Designing a minibinder against retinoschisin

The binder covers a patch of loops and short stretches of strand on the F5/8 type C domain of human retinoschisin, where nonpolar side chains lie among polar and charged ones. It is an 82-residue minibinder that meets this surface with its second and third helices.

Target sequence: CPYHKPLGFESGEVTPDQITCSNPEQYVGWYSSWTANKARLNSQGFGCAWLSKFQDSSQWLQIDLKEIKVISGILTQGRCDIDEWMTKYSVQYRTDERLNWIYYKDQTGNNRVFYGNSDRTSTVQNLLRPPIISRFIRLIPLGWHVRIAIRMELLEC

Starting binder: GELFDLSGAGSMSPEEVAAFRAAARQMSPDERESQALMLLEQAIEKKPEFSSQNALNLVAAFRQSSEADRIEMLIKIKAFVQ

Predicted starting complex, target first:
Amino acid sequence: CPYHKPLGFESGEVTPDQITCSNPEQYVGWYSSWTANKARLNSQGFGCAWLSKFQDSSQWLQIDLKEIKVISGILTQGRCDIDEWMTKYSVQYRTDERLNWIYYKDQTGNNRVFYGNSDRTSTVQNLLRPPIISRFIRLIPLGWHVRIAIRMELLEC
Amino acid sequence: GELFDLSGAGSMSPEEVAAFRAAARQMSPDERESQALMLLEQAIEKKPEFSSQNALNLVAAFRQSSEADRIEMLIKIKAFVQ
């Protein structure tokens, strides 16, 4: 994969309906400003990130690419306003809602653990080698500082 | 777009081809597609001449093919990646 193009989280080309999360029914009151569709790289101001309602490894952020694409990278940032971020995650993907999720594997056949952020402002890049050919992708948080908080971008090959 | 020519780069013996074909015939349609996608991901990574667009075109063609043609495509992809 000789180049990596932003999919459109930051630009808005990825529309709100494409980004969902675990426990969407719990996003009421204050949390209604911190929904999945807020998880956009470089977003600023109130409601700048996705904040998970619960802090455990059962949570997920899901992206429906609307068609099969080749995803070659993931960029993450923490929350824009206070010190909260995701420190580690795994990735699941599938081509169709009817299929079981596939975890992205390391060279030993174990679920690959990606290192995420260690502050709220830096962008951490994780390239996917090999890339993922899929329609649906999930980030599965495995570690966090205070709260799971994500601003992100996907890179398309 | 035109489909990438997978011929010419094969590295499987006739015995390996026969074994893989037999295994592919036992897969479900979804398993065949999943296997094809995993091999195409490897092809993008391992084969400098093979692009992401080549992979997407092959996926589209695979999905429009008969069961028999999907099995033959899967064999060709397997041989190309090895």

Nothing here is measured in a lab: every structure and every outcome is a computed prediction. Each trial applies one or more swaps to the best design so far and is compared with it.

Problem: Tell me if E41G compromises predicted binding.

Solution: It doesn't; predicted binding strengthens slightly, and the swap is kept. In helix 2, Glu41 lies against target Pro131, Ile132 and Ile133 and hydrogen-bonds to the Ile133 backbone. Glycine only grazes this stretch, while binder Gln42 gains contact with target Pro130. Removing a charge from a largely nonpolar spot may outweigh the lost bond.

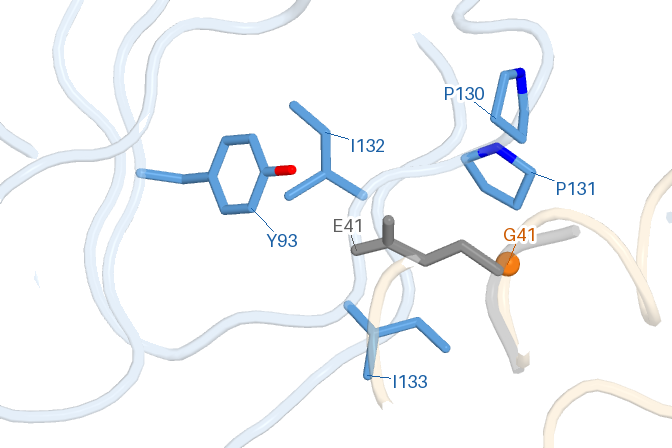
E41G near target Pro130 to Ile133, with the old side chain in gray, the new residue in orange and target residues in blue. These views use one predicted model apiece and draw its polar contacts as dashes; the discussion ignores those that don't recur across predictions.

Problem: Does modelled binding survive Q42E intact?

Solution: Yes, it is predicted to stay about the same, and Gln42 remains. Glutamine rests on target Pro130, whereas glutamate only brushes it, suggesting that this contact matters little.

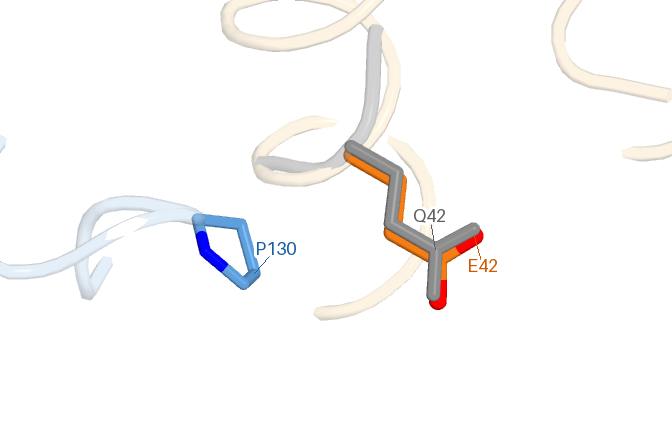
Q42E beside target Pro130.

Problem: Predict the consequence of L37F+Q42I+I44F for target engagement.

Solution: Engagement is predicted to be far weaker, so the set is dropped. Phe37 keeps leucine's contact with target Thr95 but loses Ile133, and Phe44 trades target Val70 for Cys157. Ile42 still meets target Pro130. The rings may fit poorly where aliphatic side chains sat, though no swap is isolated.

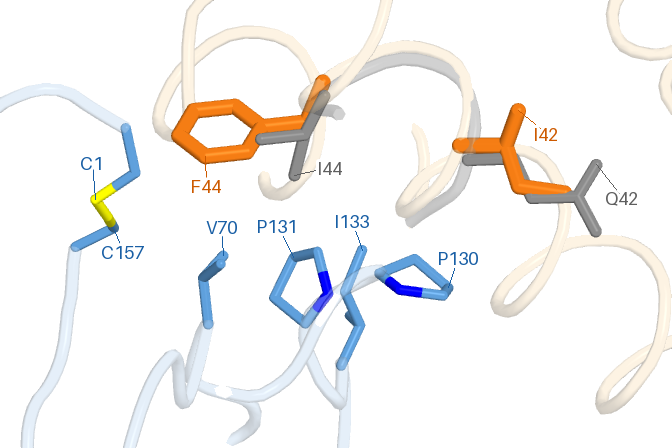
I44F and Q42I with target Cys1, Val70, Pro130, Pro131 and Cys157.

Problem: Would L37T+I44V+E45Q be expected to mature affinity?

Solution: No, it erodes predicted affinity and is discarded. Thr37 and Gln45 keep the contacts of the residues they replace. Ile44 reaches target Cys1, Val70 and Pro131, but the shorter valine reaches only Pro131, a plausible cause that this trial cannot separate from the other swaps.

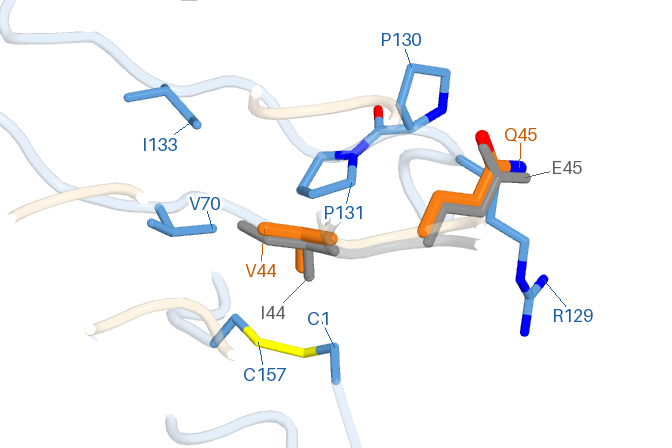
I44V and E45Q with target Cys1, Val70 and Arg129 to Pro131.

Problem: Could L40Y+G41V+L56Q weaken the modelled interaction?

Solution: Yes, it is predicted to weaken it greatly, and the set is rejected. Beforehand, Leu40 and Gly41 skim target Ile133, and Leu56 in helix 3 covers target Ile68, Lys69 and Val70. Afterward the binder cannot be placed reliably, so crowding in helix 2 and lost nonpolar contact in helix 3 are only guesses.

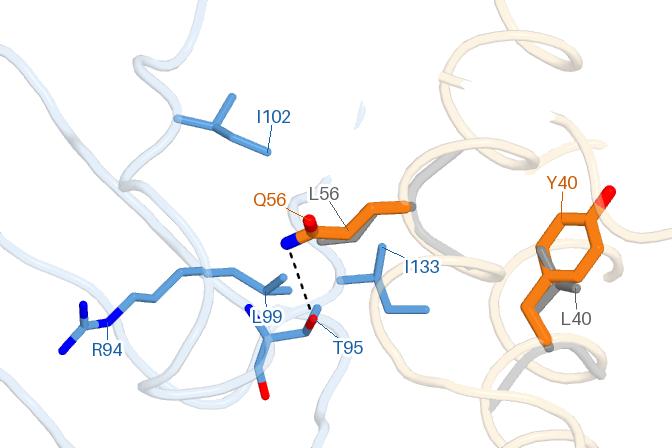
L56Q and L40Y, with the old binder overlaid on the new pose, and target Arg94, Thr95, Leu99, Ile102 and Ile133.

Problem: Tell me if S51T compromises predicted binding.

Solution: No, predicted binding is intact, and Ser51 stays. Neither side chain at this binder loop position makes lasting contact with the target.

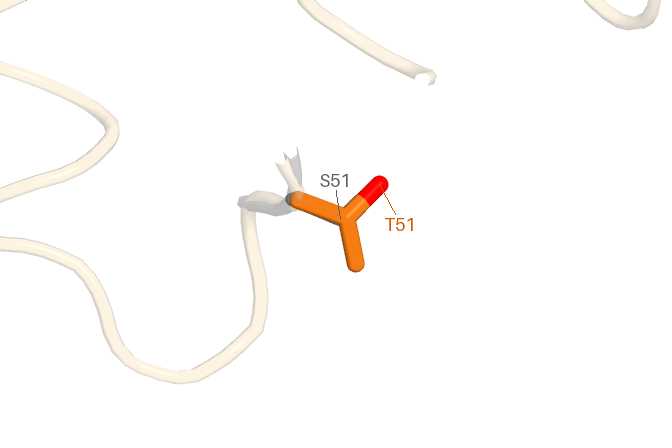
S51T, with no target residue close enough to draw.

Problem: Does modelled binding survive D30I intact?

Solution: Yes, the prediction hardly moves, and the swap is not kept. Asp30 in helix 2 leans on target Leu99, and isoleucine adds Arg98. Contacts elsewhere are both gained and lost, perhaps cancelling out.

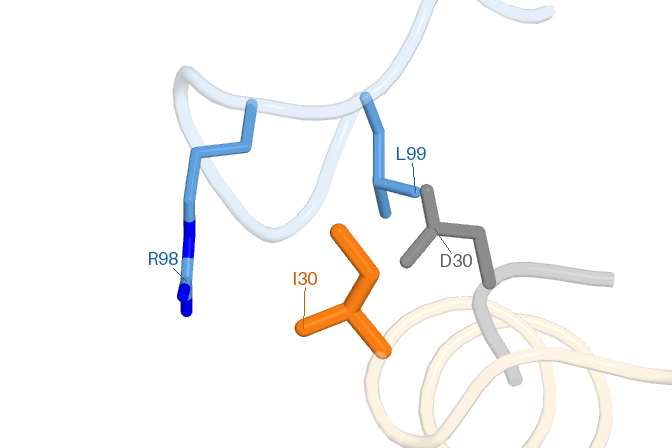
D30I beside target Arg98 and Leu99.

Problem: Predict the consequence of M38Q for target engagement.

Solution: Slightly stronger engagement is expected, and Gln38 is carried forward. Met38 in helix 2 has no steady partner, while glutamine lightly touches target Tyr93 and Ile102. Such faint contacts do not clearly explain the gain.

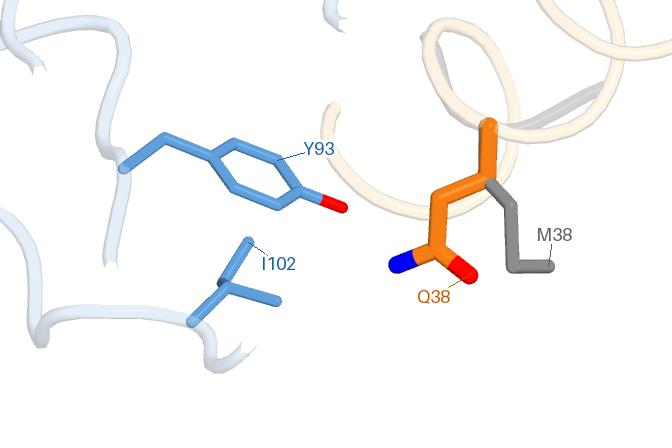
M38Q near target Tyr93 and Ile102.

Problem: Would F4V be expected to mature affinity?

Solution: No, computed affinity stays flat, and Phe4 remains. This binder loop position has no stable hold on the target with either side chain.

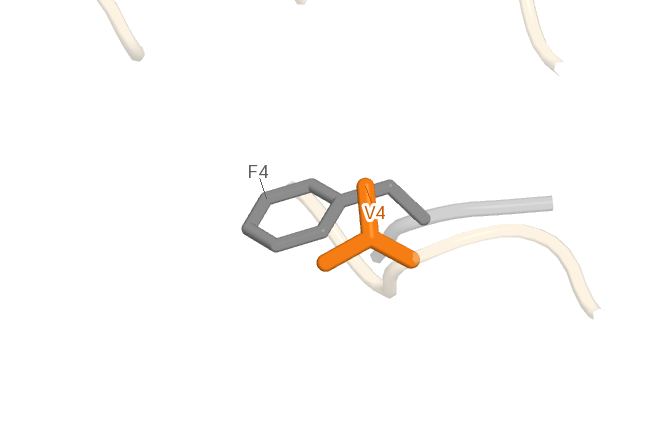
F4V, with no target residue near enough to show.

Problem: Could E33I weaken the modelled interaction?

Solution: Yes, a slight weakening is predicted, so Glu33 stays. Its hydrogen bond from helix 2 to target Thr95 gives way to nonpolar contact with Leu99, and binder Ser52 loses its bond to the target Cys157 backbone. New contacts elsewhere apparently fail to make up for these losses.

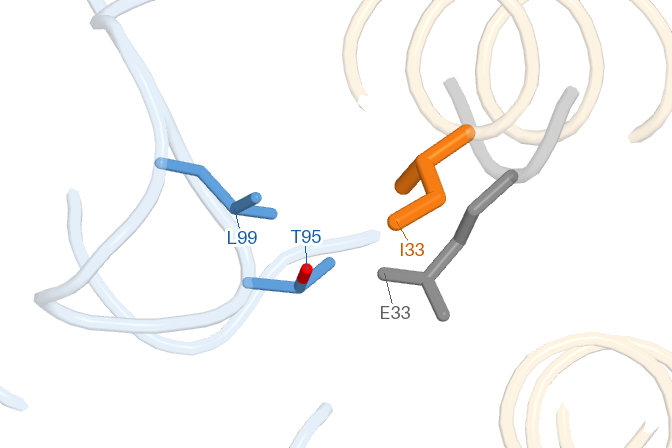
E33I with target Thr95 and Leu99.

Problem: Tell me if S34A+Q42M+S52A compromises predicted binding.

Solution: No, predicted binding is about the same, and the set is not adopted. Ala34 sits more firmly on target Ile102, and Met42 still meets target Pro130. In helix 3, Ala52 stays against target Val70 and Cys157 without serine's hydrogen bond, which may therefore be dispensable.

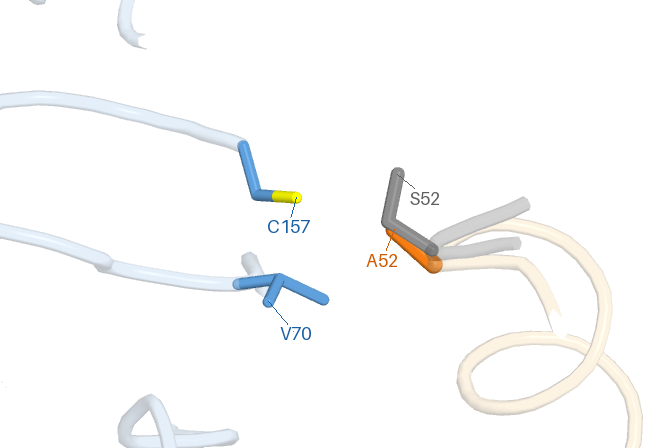
S52A beside target Val70 and Cys157.

Problem: Does modelled binding survive I44L intact?

Solution: No, it is predicted to weaken, and Ile44 is retained. Leucine keeps target Val70 and Pro131, adds Ile133 and forms a backbone-to-backbone hydrogen bond with Cys1. However, binder Leu37 loses target Ile133, and binder Gln42 loses target Pro130. The different branching may shift how helix 2 is seated.

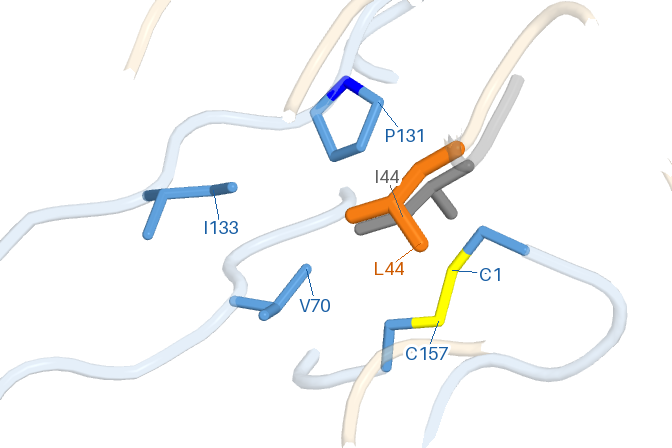
I44L among target Cys1, Val70, Pro131 and Ile133.

Problem: Predict the consequence of D30E+S34A+I77L for target engagement.

Solution: No real change is expected, and the set is left behind. Glu30 lies on target Leu99 as aspartate does, and Ala34, like serine, only brushes target Ile102. Binder position 77, in helix 4, stays out of the interface.

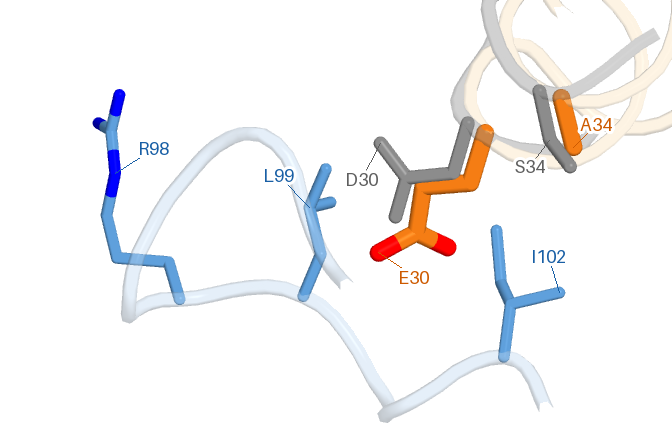
D30E and S34A with target Arg98, Leu99 and Ile102.

Problem: Would M12L+D30E+R32L be expected to mature affinity?

Solution: No, predicted affinity stays flat, so nothing is carried forward. Binder positions 12 and 32 make no steady target contact. Glu30 keeps target Leu99 and gains a salt bridge with Arg98, but also approaches the target's negative Asp96. Repulsion, or the loss of the bond from binder Glu33 to target Thr95, may offset the attraction.

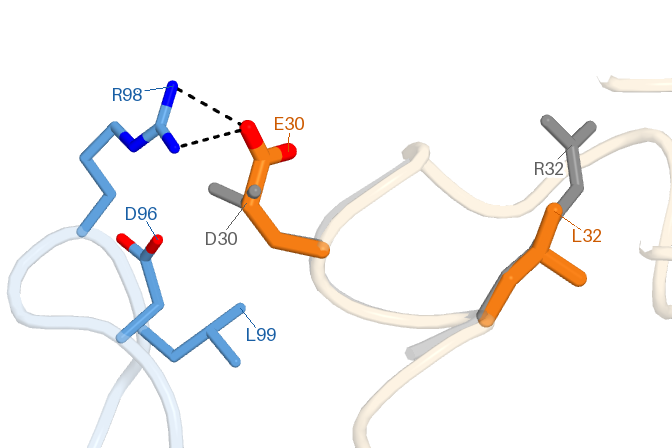
D30E and R32L, with the old binder overlaid on the new pose, and target Asp96, Arg98 and Leu99.

Problem: Could I44W weaken the modelled interaction?

Solution: Yes, a large weakening is predicted, and the swap is rejected. Like phenylalanine, tryptophan touches target Cys1, Pro131 and Cys157 but loses Val70. Binder Gln42 and Glu45 also come off target Pro130, although binder Asp30 gains hydrogen bonds to target Asn100. The ring is probably too bulky for this site.

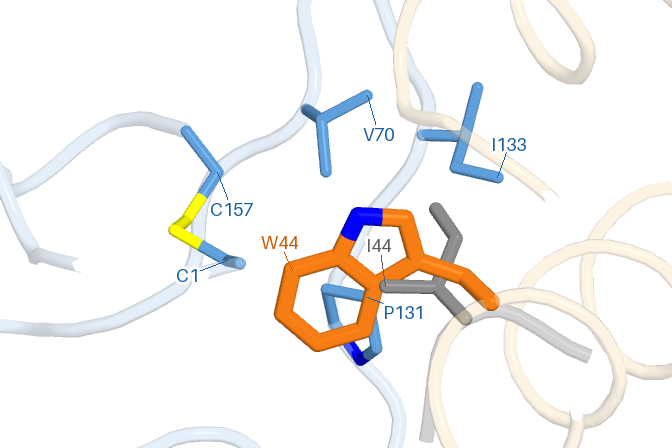
I44W among target Cys1, Val70, Pro131 and Cys157.

Problem: Tell me if D30E+S52A+V59L compromises predicted binding.

Solution: It doesn't; predicted binding strengthens, and all three swaps are kept. Glu30 retains target Leu99 and hydrogen-bonds to the backbone and side chain of Asn100. Ala52 gives up serine's hydrogen bond but stays on target Val70 and Cys157. In helix 3, Leu59 presses on target Ile68, which valine only grazes. D30E and S52A have each appeared in neutral sets, so V59L is a candidate cause, but the Asn100 bonds or the combination could also be responsible.

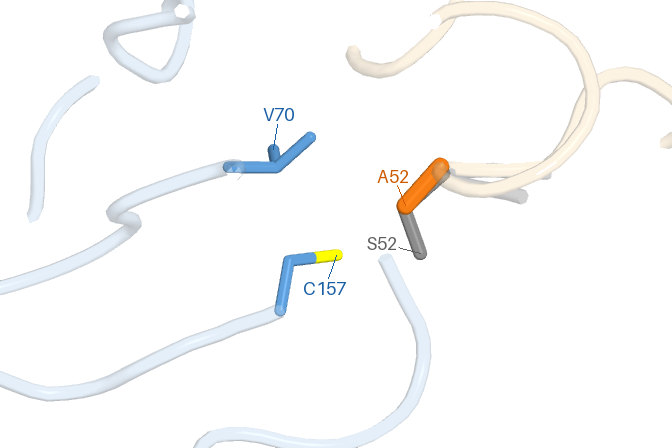
S52A with target Val70 and Cys157.

Problem: Does modelled binding survive E33W+Q38I+E45L intact?

Solution: Yes, and the prediction improves slightly, making this the best design so far. Trp33 preserves the hydrogen bond to target Thr95 and also lies against it. Ile38 still only skims target Tyr93, and Leu45 takes over glutamate's contacts with target Arg129 and Pro130. Added nonpolar contact may help, but no single swap can be credited.

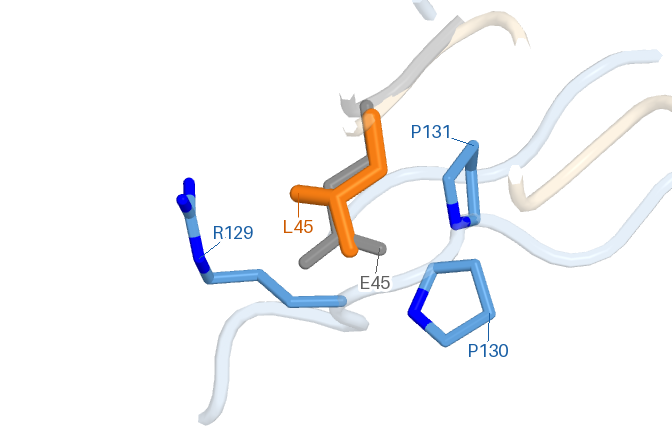
E45L beside target Arg129, Pro130 and Pro131.

Problem: Predict the consequence of W33Y for target engagement.

Solution: Engagement is expected to stay about the same, and Trp33 remains. Tyrosine likewise touches and hydrogen-bonds to target Thr95, and it also reaches Leu99. Either ring, with its polar group, seems to serve.

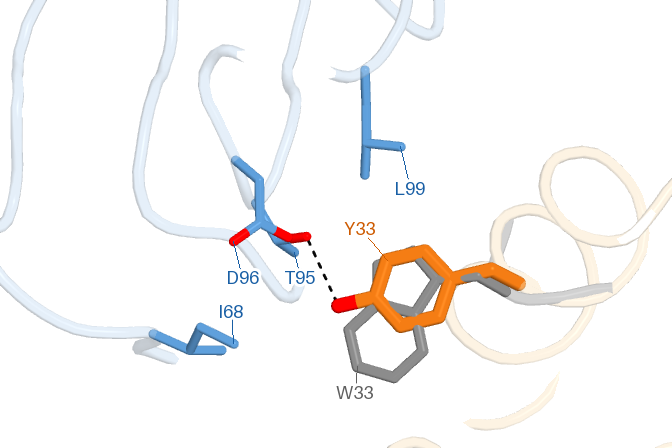
W33Y with target Ile68, Thr95, Asp96 and Leu99.

The best design overall differs from the start by D30E+E33W+M38I+E41G+E45L+S52A+V59L. It is predicted to bind far better, with a confidently modelled interface.

Final binder: GELFDLSGAGSMSPEEVAAFRAAARQMSPEERWSQALILLGQAILKKPEFSAQNALNLLAAFRQSSEADRIEMLIKIKAFVQ

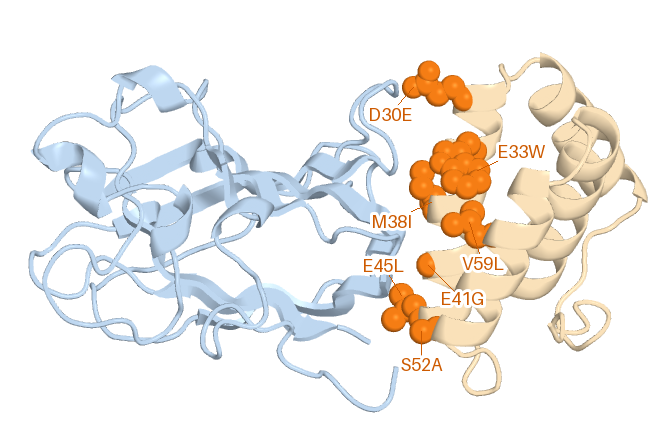
The final complex, with the target in pale blue, the binder in pale orange and side chains that differ from the start as orange spheres.

The predictions favor aliphatic side chains over the target's nonpolar patch of Ile68, Val70, Pro131 and Ile133. Binder position 44 is the clearest case: isoleucine does better than leucine or tryptophan, and better than sets containing valine or phenylalanine. Binder Leu37, Leu56, Leu59 and a small residue at 52 complete this cover, though none is tested alone. Glycine is slightly preferred to glutamate at binder position 41.

Around that patch, the predictions favor a side chain at binder position 33 that can hydrogen-bond to target Thr95. The best design also places Glu30 by target Leu99 and Asn100, and Leu45 along target Arg129 and Pro130. Swaps that stay clear of the interface bring no predicted gain. The changes to avoid are a different size or branching at binder position 44, and added bulk at 40 and 41 combined with a polar residue at 56.